# Minibinder mutations against a Planctomycetota HEPN domain-containing protein

The target was a HEPN domain-containing protein from Planctomycetota.

Target sequence: MHKDLIDLARTLAGIDQRKPRQASLRRAVSTAYYAVFHYLVDEVCRVQIGTQNSQKEHRRVLARAFVHTSMKDACSSFAGGTLKATIIRKLPRDANGKYTIPVEIMDLAGTFVELQEKRHLADYDLSERFQKAEVLTLIDQVESHIDQFHSLAISDTRRFFLACLWAYKELKSR

Starting binder: MARDSITVELDPDGETVTVTVTVNPRNRDALARAEENLRRASRGGRPVRYLDEDSDEDDEDGTKSLRYRVGPDPEDLRRRR

This is the structural model for those sequences.
């Protein structure tokens, strides 16, 4: 699913050999954003609900509940370590009594925010110009950061990050 | 064996957060990325202030820890009235 979107984004970014059209580059950026978005939604569903066939409808209900701006808020906080006091009070502490964000989470969260911002430019800002090399580098960044996060061992920190992607508004308000 | 990471801790005032960025100094991309992420938070309206750094010269891993203080979100302060 997300791998197909990454492949499509590369195809769109590379479709013109010499004079890349802005329409193709802008669609490539948007496609790369949706690759990260769908990866995160699928991973939340897998971790929070499960992978059994009997759980398929439950996963579909959760997947429809995701809000792009709430995910951006959560990812911004994890990317910079700028979690709100209300969130930190709810954290499972590590062995040192602190909450540690590993680089794999920091990188993927930062990439989501960057892509959402670039997707907004690609969709709505006619004055923004994208370069082929820049877009291809961004696509490689998406793939690399998804792969390293996917290889990260399951932990309370990883689970809490994923929980924040869909519950952040409620968690930060209490 | 320290890895690149961000550690967060709620300060005793219950309002501000201490953020510790731990990086391998030879991984210049990780440090630059961490600092850029903190600058993004500051542009979002939360003051970020550099406190200090700690380099353990006796540590075989050679990591560096940079500490920052992050202030409360003004939107959250208004909501708690």
């Amino acid at each position: 699913m997300h791998k197909d979107l990454i492949d499509l984004a590369r195809t769109l970014a590379g479709i013109d050999q010499r004079k890349p059209r802005q329409a193709s580059l802008r669609r490539a950026v948007s496609t790369a954003y949706y690759a990260v978005f769908h990866y995160l939604v699928d991973e939340v569903c897998r971790v929070q609900i499960g992978t059994q066939n009997s759980q398929k409808e439950h996963r579909r209900v959760l997947a429809r509940a995701f809000v792009h701006t709430s995910m951006k808020d959560a990812c911004s906080s994890f990317a910079g370590g700028t979690l709100k006091a209300t969130i930190i009070r709810k954290l499972p502490r590590d062995a040192n009594g602190k909450y540690t964000i590993p680089v794999e989470i920091m990188d993927l969260a930062g990439t989501f925010v960057e892509l959402q911002e670039k997707r907004h430019l690609a969709d709505y800002d006619l004055s923004e110009r994208f370069q082929k090399a820049e877009v291809l580098t961004l696509i490689d960044q998406v793939e690399s950061h998804i792969d390293q996060f996917h290889s990260l061992a399951i932990s309370d920190t990883r689970r809490f990050f994923l929980a924040c992607l869909w519950a952040y508004k409620e968690l930060k308000s209490r | 064996m320290a890895r690149d990471s961000i550690t967060v801790e709620l300060d005793p005032d219950g309002e501000t957060v201490t953020v510790t960025v731990t990086v391998n100094p030879r991984n210049r991309d990780a440090l630059a990325r961490a600092e850029e992420n903190l600058r993004r938070a500051s542009r979002g309206g939360r003051p970020v202030r550099y406190l200090d750094e700690d380099s353990d010269e006796d540590d075989e891993d050679g990591t560096k820890s940079l500490r920052y203080r992050v202030g409360p979100d003004p939107e959250d302060l208004r909501r708690r009235r």

Every structure and binding effect described here was predicted by computation, not measured.

## Ile6Thr and Glu9Gln

This variant greatly underperformed the starting design, the initial reference, in silico. On the binder's first strand, Ile6 had rested against target Gly80, Ile101 and Met106, while Glu9 had formed a salt bridge with target Lys98. The variant could not be placed reliably on the target. Threonine offers less nonpolar surface and glutamine lacks the charge, so either mutation could have been responsible.

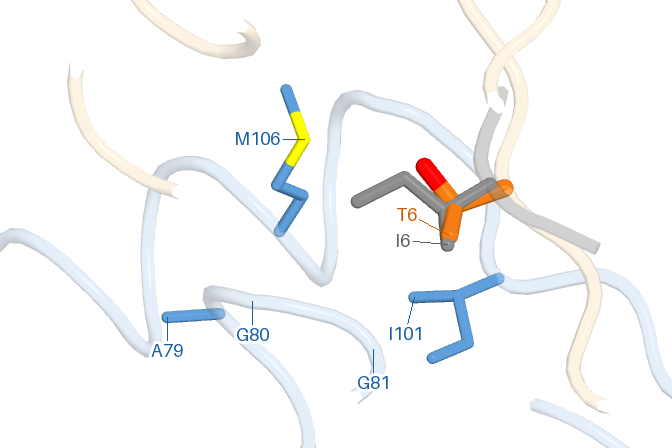
Ile6Thr, overlaid on the reference pose near target Gly80, Ile101 and Met106, with the old side chain gray, the new one orange and target residues blue. Only one of the repeated predictions is pictured each time, with dashes for its possible hydrogen bonds; some don't hold up in repeat predictions, and the text doesn't count them.

## Arg46His

With Arg46His alone, the modelled interaction got much weaker. Arg46, in a binder loop, had hydrogen-bonded to the backbone of target Thr82, and no dependable binding mode emerged without it. Histidine is shorter and mostly neutral, so it probably could not replace arginine's far-reaching hydrogen-bond donors.

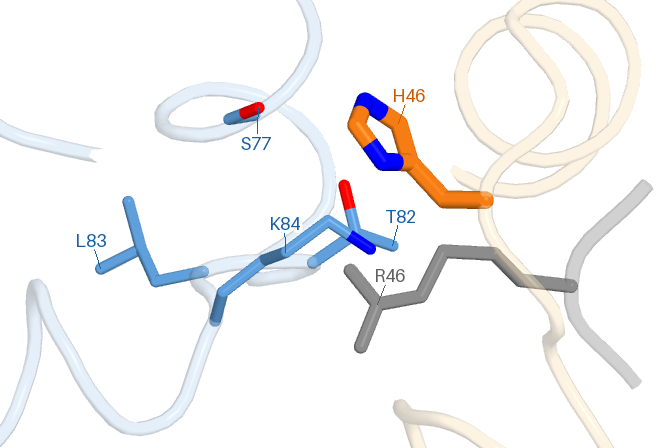
Arg46His beside target Thr82, Leu83 and Lys84.

## Ala41Ser and Asp73Ala

The pair underperformed the reference in silico. Ala41, on the binder's first helix, had touched target Thr82, and the loop residue Asp73 had made a salt bridge with target Lys84. The variant's placement was uncertain. Adding a hydroxyl at a close contact or removing the charge partner could each have cost something.

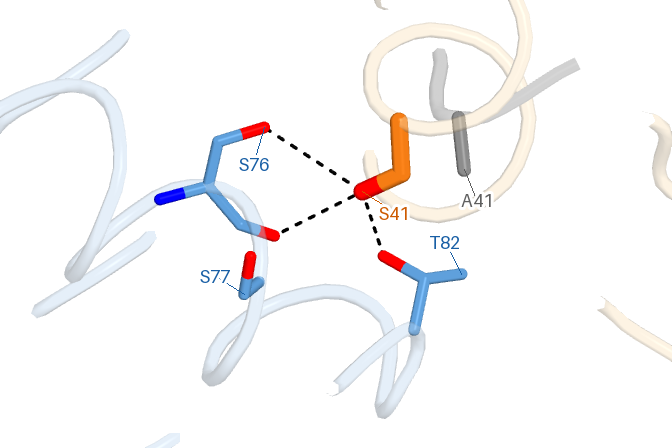
Ala41Ser with target Ser76, Ser77 and Thr82.

## Thr7Leu and Glu9Asp

These mutations left the modelled interaction far weaker. Binder Thr7 had lain against target Lys98 and hydrogen-bonded to target Thr100, with Glu9 also engaging that lysine. Leucine has no hydroxyl, and aspartate keeps the charge but shortens its reach. Either might explain why no convincing complex was predicted.

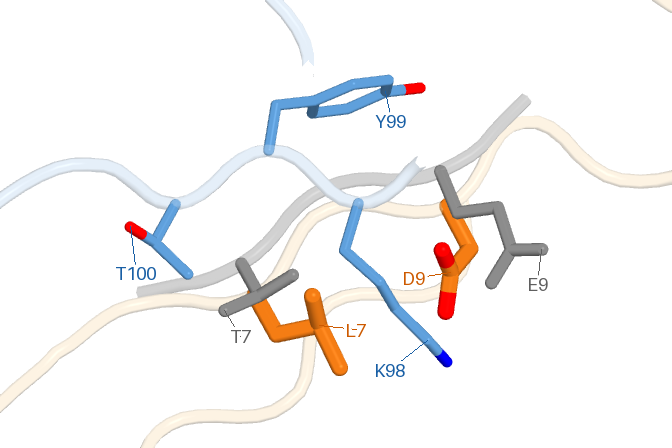
Thr7Leu and Glu9Asp alongside target Lys98, Tyr99 and Thr100.

## Asn37Trp and Asp73Tyr

In silico, this variant underperformed by a wide margin. Asn37, on the binder's first helix, had sat against target Ala79 and Gly80 and hydrogen-bonded to the Ala79 backbone. Tryptophan may have been too bulky there, while tyrosine gave up the charge that paired with target Lys84. No trustworthy arrangement remained to distinguish these possibilities.

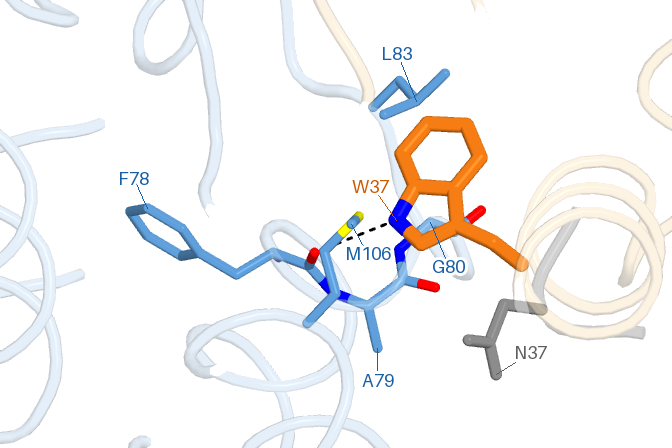
Asn37Trp near target Ala79, Gly80 and Met106.

## Asp4Pro and Leu38Val

This variant outperformed the reference in silico and replaced it. Asp4, in the binder's opening loop, had contacted target Val103 and shared a backbone hydrogen bond with it, whereas Pro4 only grazed target Met106. On the first helix, Leu38 had brushed target Gly80 and Thr82, and Val38 had no consistent contact.

Elsewhere, binder Arg3 settled against target Val103 and binder Arg46 against target Lys84, but the salt bridges from binder Arg3 and Arg33 to target Glu104 and Asp107, respectively, disappeared. These contacts do not readily explain the gain. Proline may have stiffened the loop, though neither mutation was tested alone.

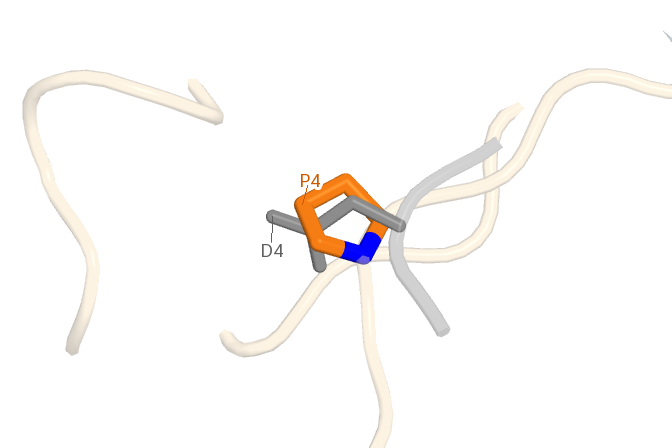
Asp4Pro, with the old binder overlaid on the new pose and no target residue near enough to draw.

## Val8Leu and Asn37Gln

Against the new reference, the modelled interaction became much weaker. Binder Val8 had fitted against target Gly81, Ile88 and Tyr99, pairing with the Tyr99 backbone, and Asn37 still hydrogen-bonded to the backbone of target Ala79. Each replacement added just one carbon, yet the binding mode became unreliable, suggesting a tight fit at one or both sites.

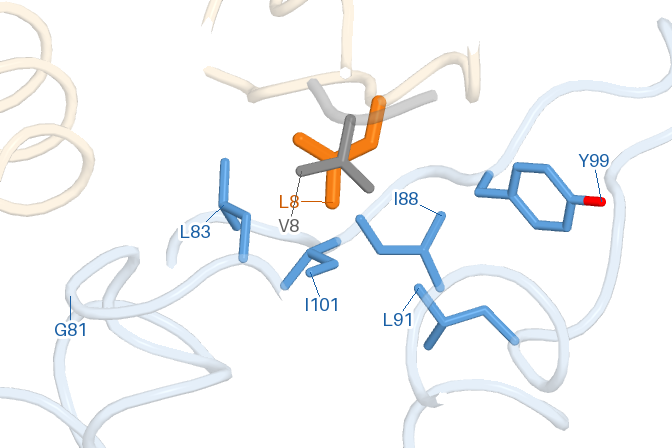
Val8Leu among target Gly81, Ile88, Tyr99 and Ile101.

## Leu10Phe and Arg33Asn

A large drop in modelled interaction strength followed these mutations. Leu10, on the binder's first strand, had leaned on target Ala85 and Arg89, while Arg33 in the first helix no longer had a lasting partner. The variant found no credible position. A rigid ring might fit poorly at position 10, but asparagine could also have destabilized the helix.

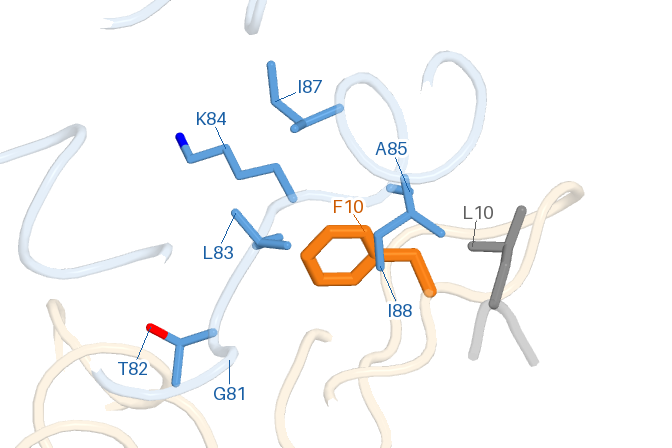
Leu10Phe, overlaid on the reference pose near target Lys84, Ala85 and Ile88.

## Val8Ile and Asn37Asp

This combination underperformed badly in silico, and its pose was unresolved. Isoleucine kept valine's branching but added bulk to the contact with target Gly81, Ile88 and Tyr99. Aspartate kept asparagine's size but lost the amide donor that could bond to the backbone of target Ala79. Either difference may have mattered.

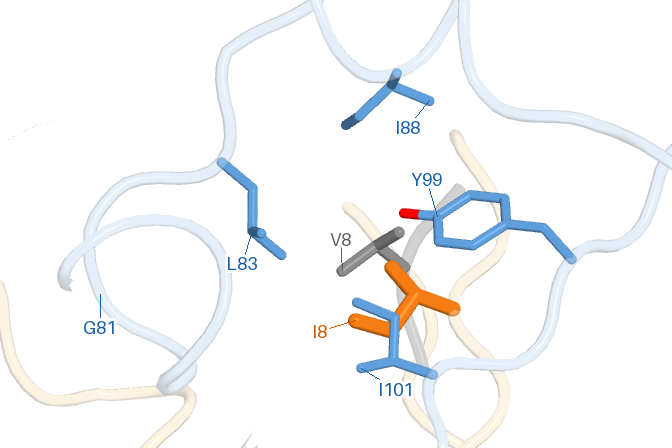
Val8Ile facing target Gly81, Ile88 and Tyr99.

## Val19Ile and Arg33Gly

Here the modelled interaction weakened sharply. Val19, on the binder's second strand, had lain against target Gly81, while Arg33 had no persistent contact. Isoleucine may have crowded the target backbone, or glycine may have loosened the binder's helix. The predicted placement was too uncertain to say.

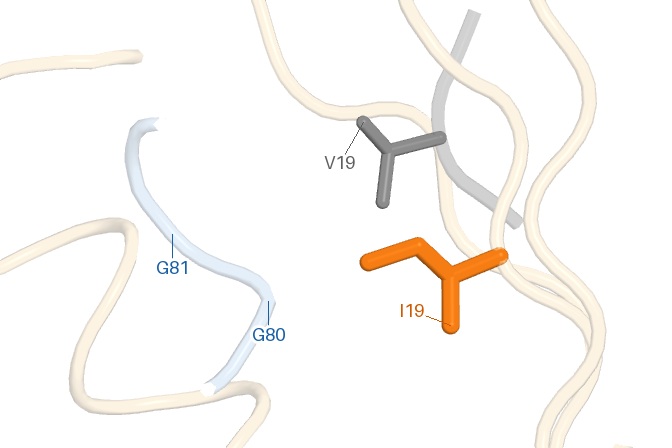
Val19Ile next to target Gly80 and Gly81.

## Ala41Leu and Arg46Asn

The variant heavily underperformed the reference in silico, with no well-defined complex. Binder Ala41 had touched target Thr82, and Arg46 had hydrogen-bonded to the backbones of target Thr82 and Leu83 while lying along Lys84. Asparagine, like histidine earlier, was probably too short for that role, although leucine could also have crowded position 41.

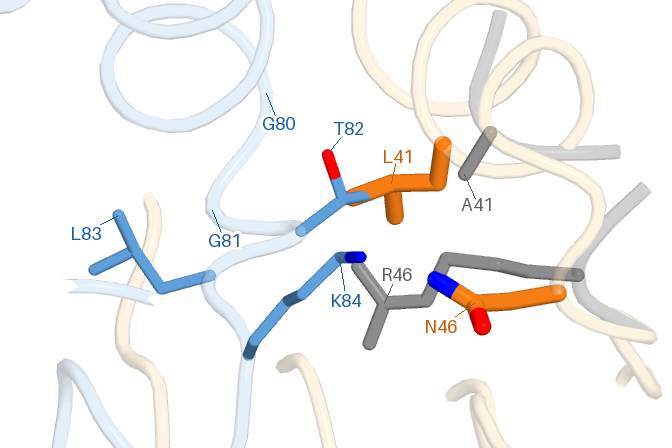
Arg46Asn and Ala41Leu, overlaid on the reference pose near target Thr82, Leu83 and Lys84.

## Val8Trp

On its own, Val8Trp made the modelled interaction far weaker. The binder lost its well-defined placement, in which valine had nestled against target Gly81, Ile88 and Tyr99. Together with the leucine and isoleucine variants, this suggested little spare room at position 8, though only tryptophan was tested in isolation.

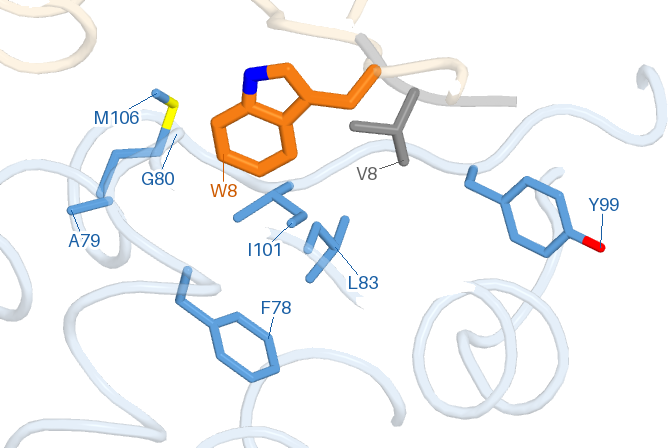
Val8Trp near target Leu83, Tyr99, Ile101 and Met106.

## Ile6Ser and Glu9Leu

These substitutions underperformed severely in silico and gave no reliable pose. Binder Ile6 had covered target Gly80, Ile101 and Met106, while Glu9 by now touched target Lys98 without a salt bridge. As with threonine, a polar residue at position 6 probably covered that nonpolar patch poorly, but both variants also changed Glu9.

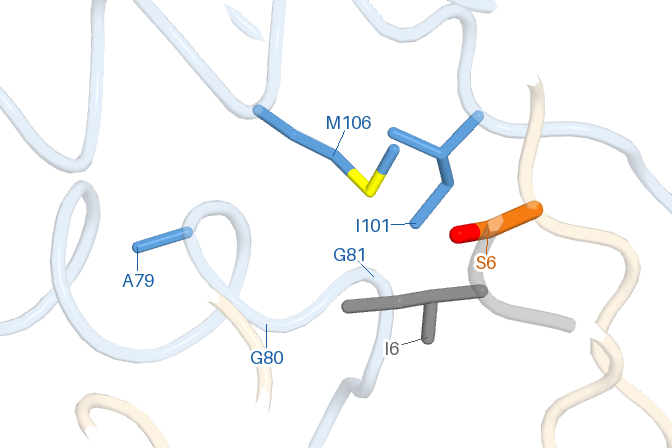
Ile6Ser beside target Gly80, Ile101 and Met106.

## Ser5His and Ser65Arg

The modelled interaction got stronger, and this variant became the reference. Neither serine had made a consistent target contact. His5, on the binder's first strand, now rested on target Thr100, while Arg65 on the fourth strand remained unengaged.

Binder Pro4 also gained contact and a backbone hydrogen bond with target Val103, and binder Arg3 left Val103 to recover its salt bridge with target Glu104. The histidine ring may have helped seat this end of the strand, but its effect was not separated from that of Arg65.

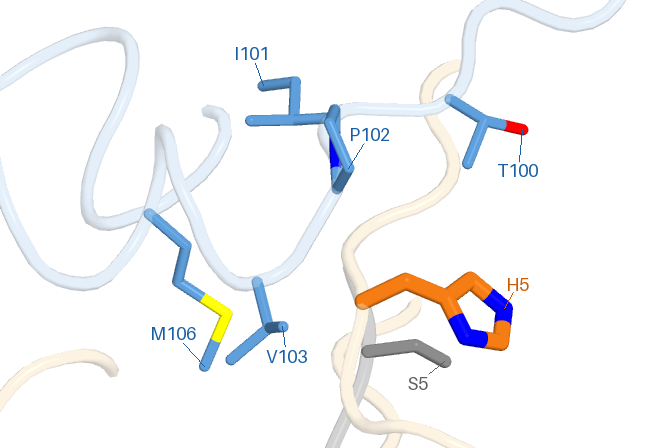
Ser5His near target Thr100, Pro102 and Val103.

## Ser55Val

Ser55Val outperformed the reference in silico and was kept. Neither side chain at this third-strand position made a lasting target contact. Valine suits β-strands, so it may have acted indirectly by steadying the binder's sheet.

Elsewhere, binder Arg43 gained a salt bridge with target Glu117, binder Val70 contacted target Thr82, and binder Arg80 no longer sat close to the like-charged target Arg89. Binder Ile6 lost its side-chain contact with target Ile101 but kept their backbone hydrogen bond.

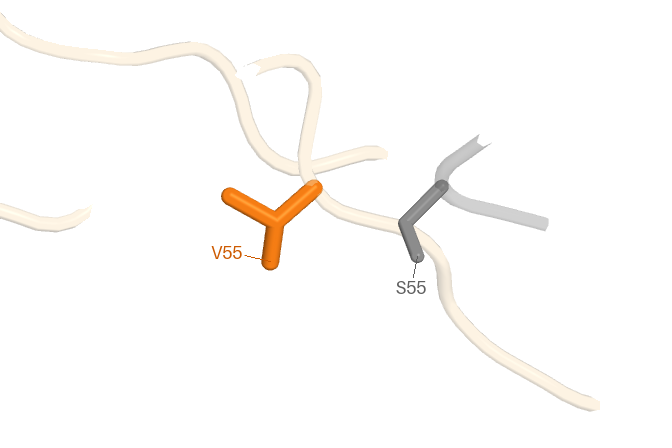
Ser55Val, with no target residue close enough to be shown.

## The resulting design and what the predictions favor

The best design carried Asp4Pro, Ser5His, Leu38Val, Ser55Val and Ser65Arg. It far outperformed the starting binder in silico, with a confidently predicted interface.

Final binder: MARPHITVELDPDGETVTVTVTVNPRNRDALARAEENVRRASRGGRPVRYLDEDVDEDDEDGTKRLRYRVGPDPEDLRRRR

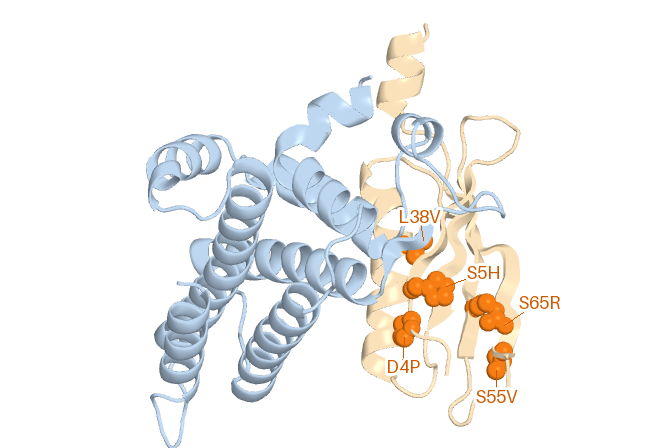
The final complex, with the target pale blue, the binder pale orange and side chains that differ from the start as orange spheres.

The predictions favor a binder strand that pairs with the target backbone at Tyr99, Ile101 and Val103. Its nonpolar side chains should match the available space: isoleucine at binder position 6 against target Gly80 and Met106, valine at 8 against target Gly81 and Ile88, and leucine at 10 against target Ala85, Ile88 and Arg89. Binder His5, Thr7 and Glu9 covered target Thr100 and Lys98.

Along target residues 79 to 84, the predictions favor compact binder residues, namely Val19, Asn37, Val38 and Ala41, with a long arginine at 46 reaching the backbone of target Thr82 and Leu83. Complementary charges completed the interface: binder Asp73 met target Lys84, binder Arg3 met target Glu104, and binder Arg40 and Arg43 met target Glu117.

The clearest things to avoid are a bulky residue at binder position 8 and a shorter one at 46. Paired mutations also argue, less directly, against polar residues at 6, extra bulk at 10 or 19, and replacing Glu9, Asn37, Ala41 or Asp73. The predicted gains came from changing positions that had been peripheral or out of contact, while leaving the closely fitted center intact.